# Mutations in a minibinder against a LOG family protein

The target was a LOG family protein from the TACK group.

Target sequence: MPGFSLWVVSVLHIGVAAHSSGSDAERAWRFVSALPGGVRVLLGGYWGVMRDVAEAARRRGLTVVFFLPVDPPAEVPDDELFVRVDTGLDLRGRSVALVRSSDALAVLGGEVGTVVEAFLAYSYGKPVAVLRGTGLSSDALERAFPRGFDGRGSAPVVYVDTPEELAARVVELAASRRGRR

Starting binder sequence: DQEERKKAALEVYMEIKQNAKKRHRAANAAAGLDPDESEFGGLSRDDAEDMIMIGMLLPDFLQ

Computed backbone of the complex, before any changes:
């Protein structure tokens, strides 16, 4: 078996939608530290809370894949764990690439662009896990959509109270989706 | 029921939009600009385009 094929299951890709401004290193660390080893974290850039997530992932030894837009120009530190994908797309096209490359999306909290990413993930059949109580506009998702974004059940949408639960649920949903090939 | 879900979704859509307008107004003030300066209905360009995308997706979700 060793020379035949050892790997029929690919590494889970966990997309993270986070606030594009400010900082929340504690929330980012609580989320990332609760992820299992060997998953890949997918981000839209190295700024705002996304930067905190990237640094937490680096501390955990997890690979981060950055889906970068053409504008604004974006820089990512030179690091063996940081994989840069220059998408050549505007912000929204970049978000489509991020979401479609993800096995599930974790919503760590954010504003309008974060809500767009949650809706895109759902539209492409990607499970969505949403952190409650952030104080940001993503908190409004549960008030409007307590049982999912539409009546067809295109993908699971779950709401959780802690960053640790967010990590556990998004990985569970990502693994479950992969098993549905 | 479906009418209640549609009403809640529209109320949340308007809340997100108003929060984005407040942030844009605050950003203008911090930059020394007229707080009401805007080419995009009181929103930043990026937020305005994102709100359009949300508005295009919501009808499909509300069916």

Nothing was measured in a laboratory: structures and outcomes alike were computed predictions.

## R25K+I52L

Binder residues R25, on helix 1, and I52, on helix 2, had no lasting contact with the target. With R25K+I52L, the binder was predicted to hold the target about as firmly as before. Neither replacement engaged the target, which probably explained the tolerance. The starting sequence remained the working design.

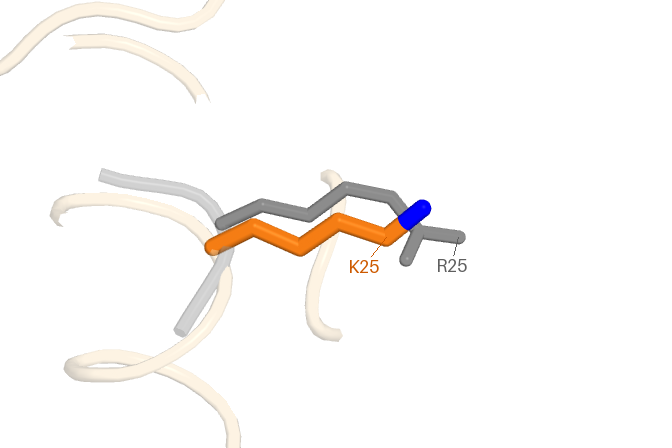
R25K, with the old side chain gray and the new one orange; target residues, blue in close-ups, were too distant to be drawn. In every panel, a dashed line is a polar contact in that particular model; the description keeps to bonds found in a majority of the models.

## A8S+L58V

The binder's A8 rested on target A144, and its L58 on target F119 and F145. A8S+L58V was predicted to be strongly unfavorable for binding. The mutant could not be placed reliably on the target. Serine's polarity and valine's shorter reach may each have weakened nonpolar packing.

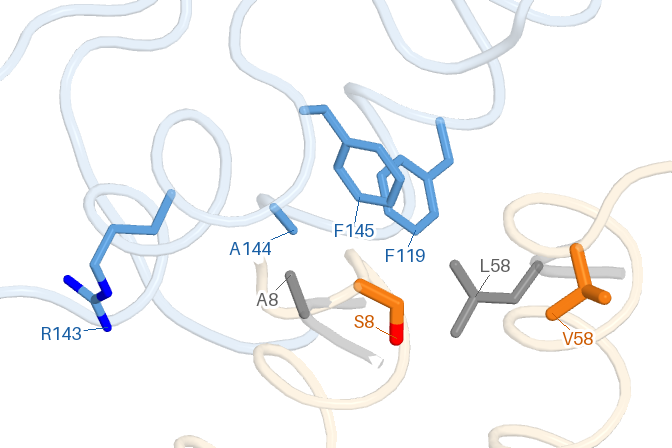
L58V and A8S, laid onto the earlier design's pose, with target F119, R143, A144 and F145.

## E49I+M51L

On helix 2, the binder's E49 formed a salt bridge with target R92, while its M51 lay against target V112. The mutant was expected to bind far more weakly than the working design. Both new side chains kept the same partners, and binder D46 gained a backbone hydrogen bond to R92, but the salt bridge disappeared. Losing that charge pair was a plausible cause, though the change from flexible methionine to branched leucine may also have mattered.

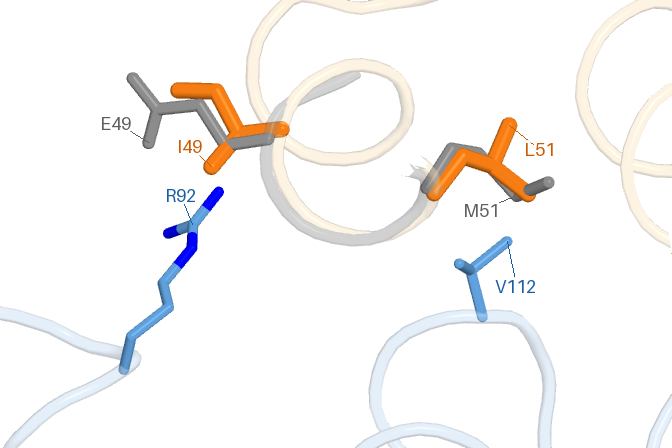
E49I and M51L with target R92 and V112.

## A20L+M51L

Target V112 was grazed by binder A20 and contacted more fully by binder M51. This pair of mutations was predicted to underperform the working design by a wide margin. No dependable bound structure emerged. The leucines may have crowded V112, and M51L had now appeared in two poor mutants, although never alone.

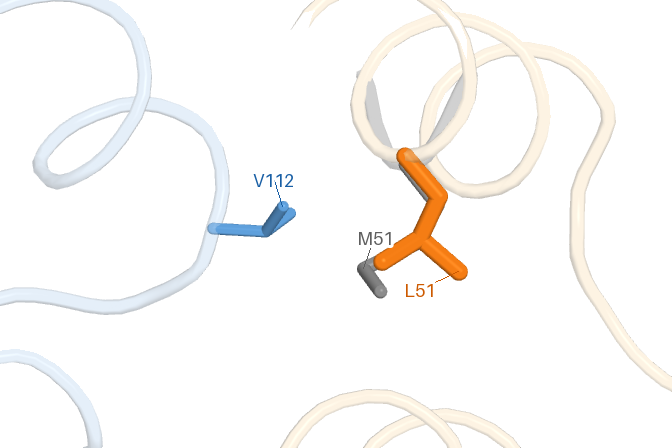
M51L beside target V112.

## E15K+F61V

Binder E15 paired with target R143, and binder F61 nestled among target F119, Y122, F149 and D150. With E15K+F61V, the modelled binder held the target much less firmly. K15 found no steady partner, as might be expected of a positive charge facing arginine. V61 touched target F119, F145 and F149 and made a backbone hydrogen bond with D150, but no longer reached Y122. Binder D47 and L58 also lost target V112 and F145, respectively. Both the charge reversal and the missing ring could have contributed.

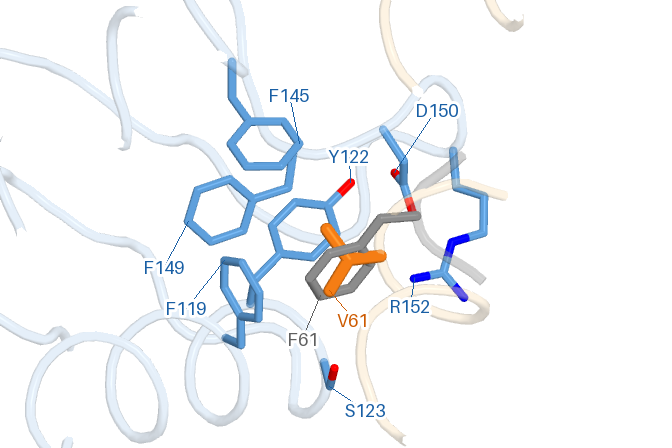
F61V among target F119, Y122, F145, F149 and D150.

## D47W+M53E

The binder's D47 touched target V112, and its M53 stretched across target R92, V116 and L120. D47W+M53E was computed to be highly unfavorable for binding. The mutant's position on the target was uncertain. A carboxylate would probably be costly to bury beside V116 and L120, and tryptophan may have been too bulky near V112.

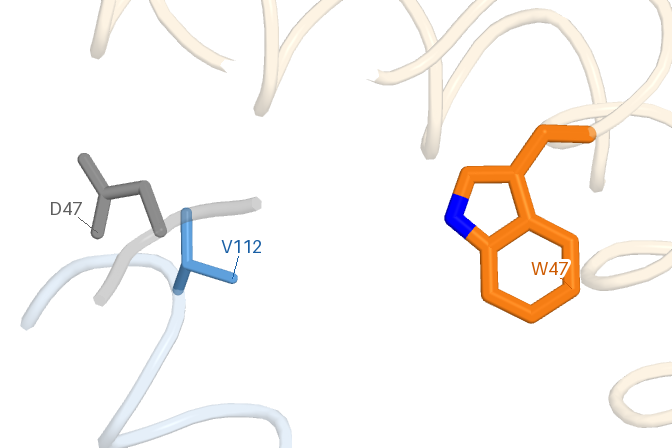
D47W, laid onto the earlier design's pose, beside target V112.

## I16L+N19F+D47N+F61Y

Binder I16 met target V112 and V115, and binder N19 hydrogen-bonded to target S137. On helix 2, D47 also met V112, while F61 occupied the target's aromatic patch around F119. The mutant was predicted to bind much more weakly than the working design. It gave no trustworthy complex. Phenylalanine lacks asparagine's hydrogen-bonding amide, a possible cause that could not be separated from the three subtler mutations.

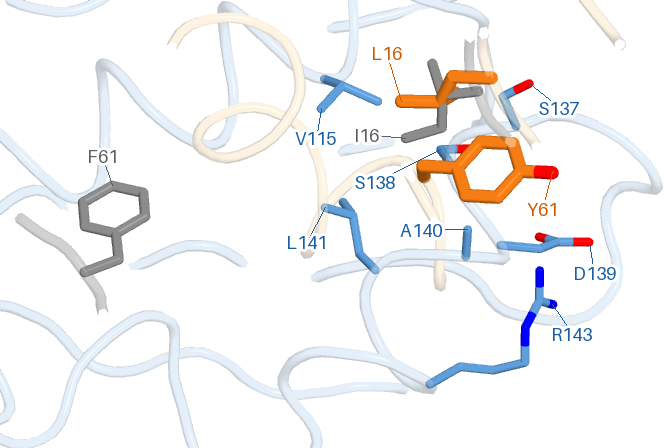
F61Y and I16L, laid onto the earlier design's pose, with target residues including V115, S137, A140 and L141.

## A9G+I16L+D50N+I54K

Binder A9 touched target F145. The binder's I16, D50 and I54 together covered target V112, V115, V116 and F119, with D50 also bridging to target R92. In the prediction, this set fell far short of the working design. No reliable binding arrangement was found. Putting lysine against a hydrophobic surface and removing R92's partner charge were both likely liabilities, and glycine may have loosened helix 1.

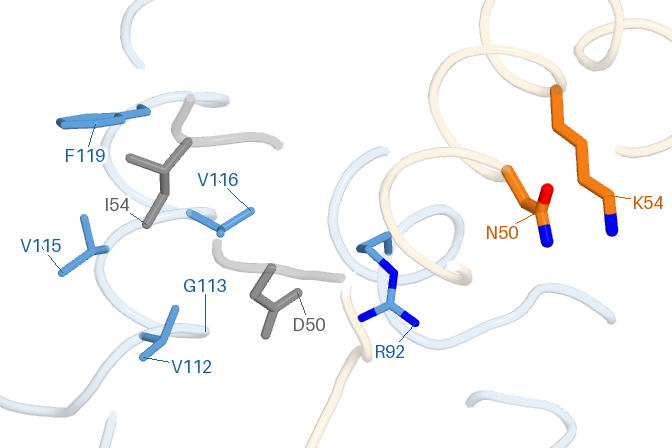
I54K and D50N, laid onto the earlier design's pose, with target R92, V112, V115, V116 and F119.

## A9Y+E15R

On the binder's first helix, A9 sat against target F145 and E15 formed a salt bridge with target R143. With A9Y+E15R, the binder was expected to hold the target far less firmly. Its contacts could not be established. Tyrosine may have overfilled a space suited to alanine, while arginine, like the earlier lysine at position 15, could have repelled R143.

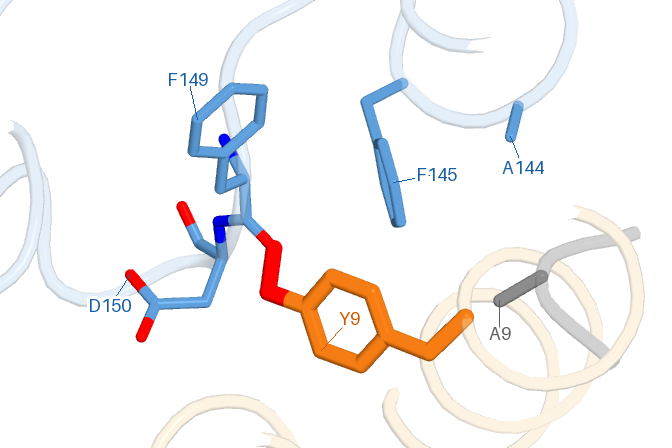
A9Y with target A144, F145, F149 and D150.

## A9T+N19H+D60W+F61N

Binder A9 and N19 contacted target F145 and S137, respectively. Near the binder's C-terminus, D60 brushed target D150 and R152, and F61 lay in the aromatic patch. A9T+N19H+D60W+F61N was predicted to be very unfavorable for binding. The complex was too uncertain to interpret. A small polar asparagine seemed a poor substitute for the F61 ring, though any of the four mutations could have contributed.

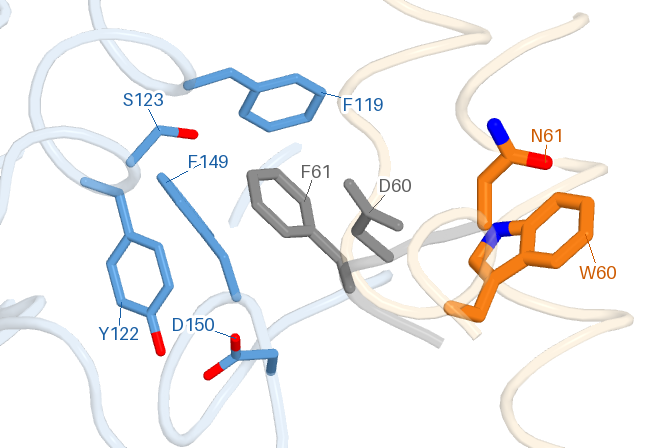
F61N and D60W, laid onto the earlier design's pose, with target F119, Y122, S123, F149 and D150.

## I52T+D60Q

Binder I52 had no regular partner on the target, and binder D60 only skimmed target D150 and R152. The mutant was predicted to bind more strongly than the working design. Neither T52 nor Q60 made a steady contact, so the contacts did not explain the gain. Both mutations were carried forward into the new working design.

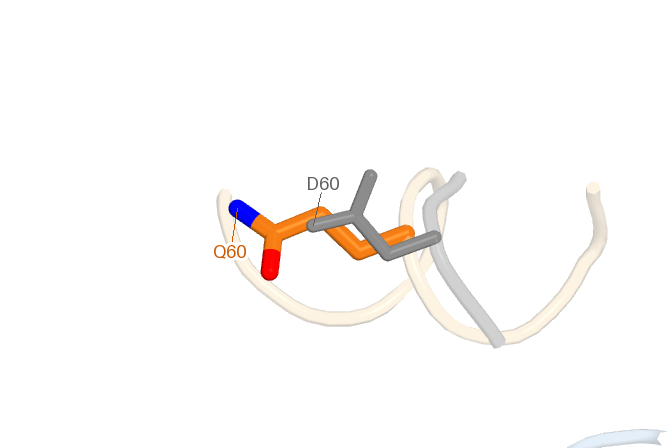
D60Q, with no target residue near enough to be drawn.

## R23K+D50E+I54L+F61W

Binder R23 and D50 formed salt bridges with target E111 and R92, respectively. Binder I54 lay along the target's hydrophobic helix, and F61 in the aromatic patch. Set against the working design, the mutant was predicted to do far worse. Both salt bridges vanished: K23 had no steady partner, and E50 touched target V112 and G113. L54 met only target F119, while W61 stayed in the patch but traded target Y122 for F145. Preserving charge and hydrophobicity was apparently insufficient when length and shape changed.

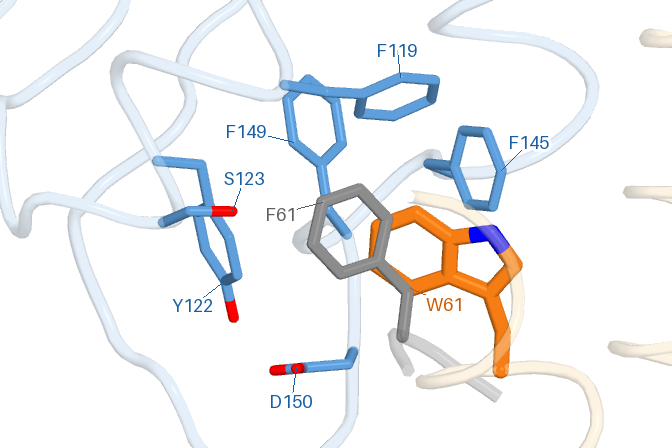
F61W among target F119, Y122, F145, F149 and D150.

## R5L+V12Y

The binder's R5 lightly touched target A144 and the loop from F149 to G151, while its V12 rested on target A140 and A144. With R5L+V12Y, the binder's predicted hold on the target was much weaker. L5 met target F145 and D150. Y12 spread over target V115, F119, A140, L141, A144 and F145 and hydrogen-bonded to the S137 backbone. However, binder I16 lost target V112 and V115, and binder D47 lost V112. The large ring may have gained its contacts by propping other residues away from the target.

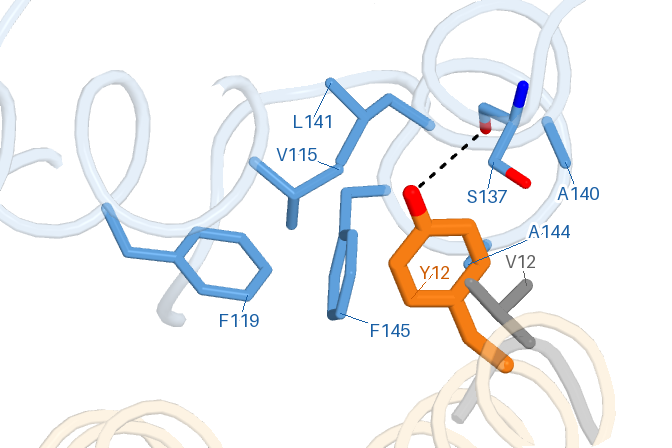
V12Y with target V115, F119, S137, A140, L141, A144 and F145.

## R23E+D50L

Binder R23 paired with target E111, and binder D50 paired with target R92 while touching V112 and V116. R23E+D50L was computed to be strongly unfavorable for binding. E23 hydrogen-bonded to the target's H19 but sat near the like charge of E111. L50 kept the valine contacts without the salt bridge, and binder A9 and E49 lost their packing against target F145 and R92, respectively. The broken charge pairs were the likely cost.

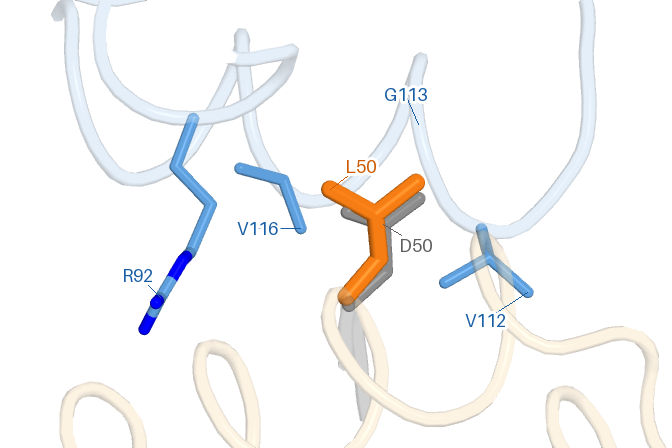
D50L with target R92, V112, G113 and V116.

## A27E+L57M+P59Q+Q60D

Binder A27, P59 and Q60 made no persistent target contacts, and binder L57 by now only grazed target F119, L120 and S123. The mutant was expected to bind more strongly than the working design. M57 settled onto F119 and L120, and the restored D60 formed a salt bridge with target R152, despite the nearby negative charge of target D150. E27 and Q59 found no steady partners. Binder I54 exchanged target F119 for V112, and binder A9 lost target F145.

Methionine's reach, the new salt bridge and the removal of a proline from helix 2 could each have helped. All four mutations were carried forward, alongside I52T.

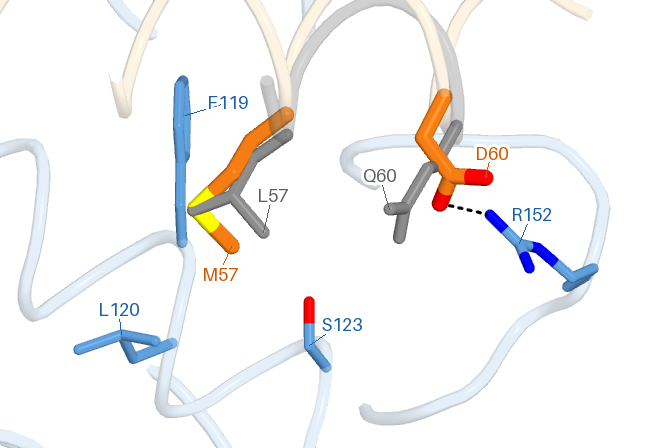
L57M and Q60D with target F119, L120, S123 and R152.

## R5H+M51V+M53K+M57I

Binder R5 brushed target F149 and D150. Of the three binder methionines, M51 met target V112, M53 met R92 and L120, and M57 met F119 and L120. This set was predicted to trail the working design by a large margin. The binder shifted on the target. H5 reached target F145, but V51 scarcely touched V112, and both K53 and I57 lost L120. Binder E49 parted from R92, and binder I16 from target S137. Shorter branched side chains probably covered the surface less well, and lysine may have repelled R92.

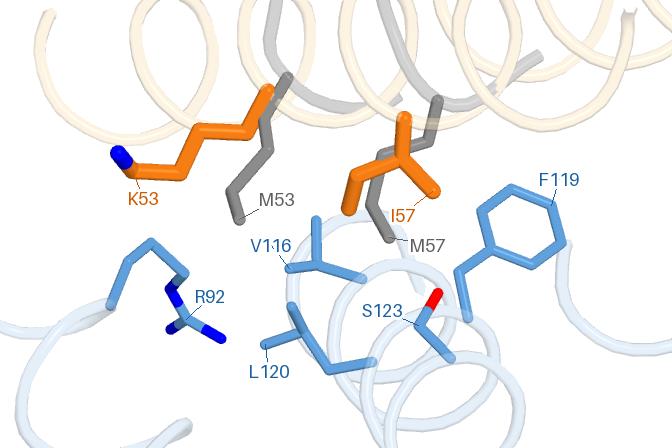
M57I and M53K with target R92, V116, F119, L120 and S123.

## N19H+D47I+M57R+D60E

The binder's N19 bonded to target S137, its D47 touched V112, its M57 covered F119 and L120, and its D60 paired with R152. With N19H+D47I+M57R+D60E, the modelled binder held the target far less firmly. H19, I47 and E60 preserved those interactions, but R57 lost target L120, and binder D50 lost its salt bridge to target R92. A charged residue on the hydrophobic patch was a plausible culprit, although it was not tested alone.

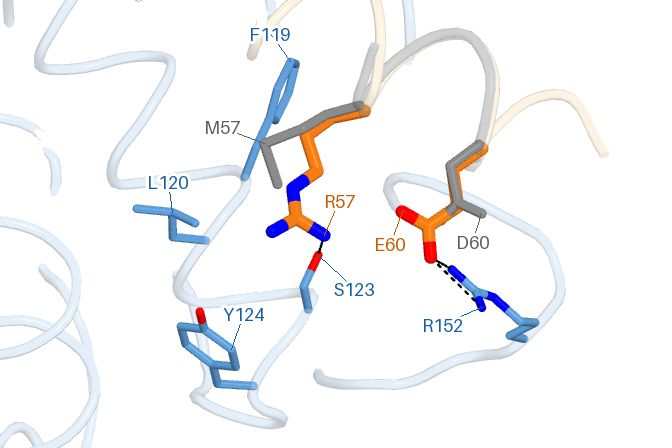
M57R and D60E with target F119, L120, S123, Y124 and R152.

## L10K+V12A

On binder helix 1, L10 had no lasting target contact, while V12 lay against target A140 and A144. L10K+V12A was predicted to be roughly neutral for binding. K10 did not engage the target, and A12 only grazed the two alanines, suggesting that valine's packing there contributed little. The working design was left unchanged.

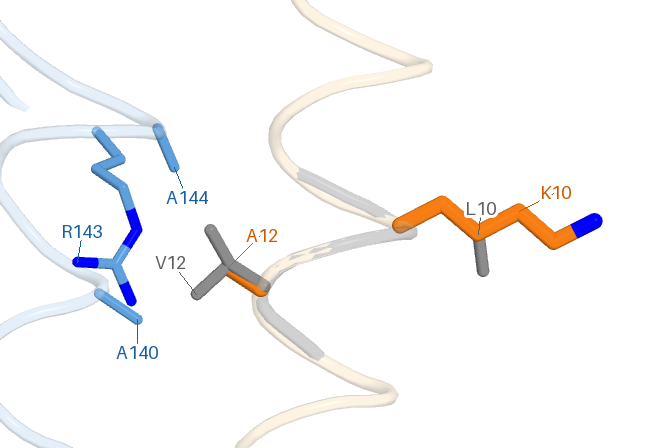
V12A and L10K with target A140, R143 and A144.

## The final design: A27E+I52T+L57M+P59Q

The best design overall came from I52T+D60Q followed by A27E+L57M+P59Q+Q60D, which returned position 60 to aspartate. It was predicted to bind far better than the starting design, and its interface was modelled with confidence.

Final binder sequence: DQEERKKAALEVYMEIKQNAKKRHRAENAAAGLDPDESEFGGLSRDDAEDMTMIGMMLQDFLQ

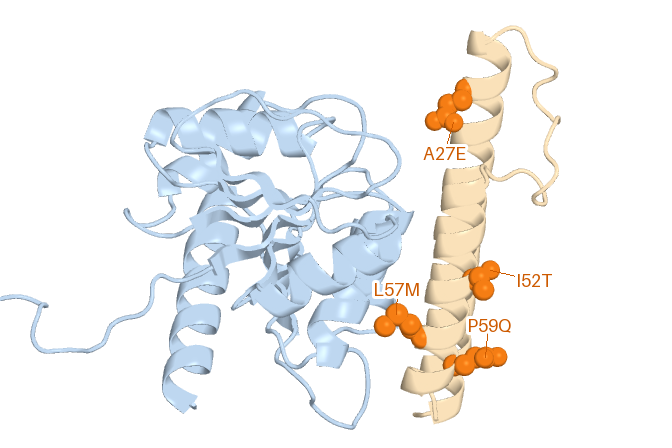
The whole final complex, with the target pale blue, the binder pale orange and the side chains that differ from the start as orange spheres.

## What the predictions favored

Because every mutant combined mutations, the preferences of single positions remained inferences. The predictions favored close nonpolar coverage of target V112, V115, V116, F119 and L120, supplied by isoleucines at binder positions 16 and 54 and flexible methionines at 51, 53 and 57. Binder L58 and the phenyl ring of F61 extended that coverage over the target's F119, Y122, F145 and F149. Small side chains suited binder positions 8, 9 and 12, near target A140, A144 and F145.

Around this core, the favored designs matched the target's polar groups: binder E49 and D50 with target R92, binder E15 with target R143, binder R23 with target E111, and binder N19 with target S137. The pairing of binder D60 with target R152 seemed less essential, since predicted gains accompanied both the removal and the return of that aspartate.

The changes to avoid were reversing or removing the other paired charges, placing charged groups on the hydrophobic surface, shortening helix 2's nonpolar contact residues, and adding bulk where helix 1 lay close to the target. Even conservative exchanges fared poorly when combined at the interface, whereas binder positions 10, 25, 27, 52 and 59, outside it, tolerated the replacements tried.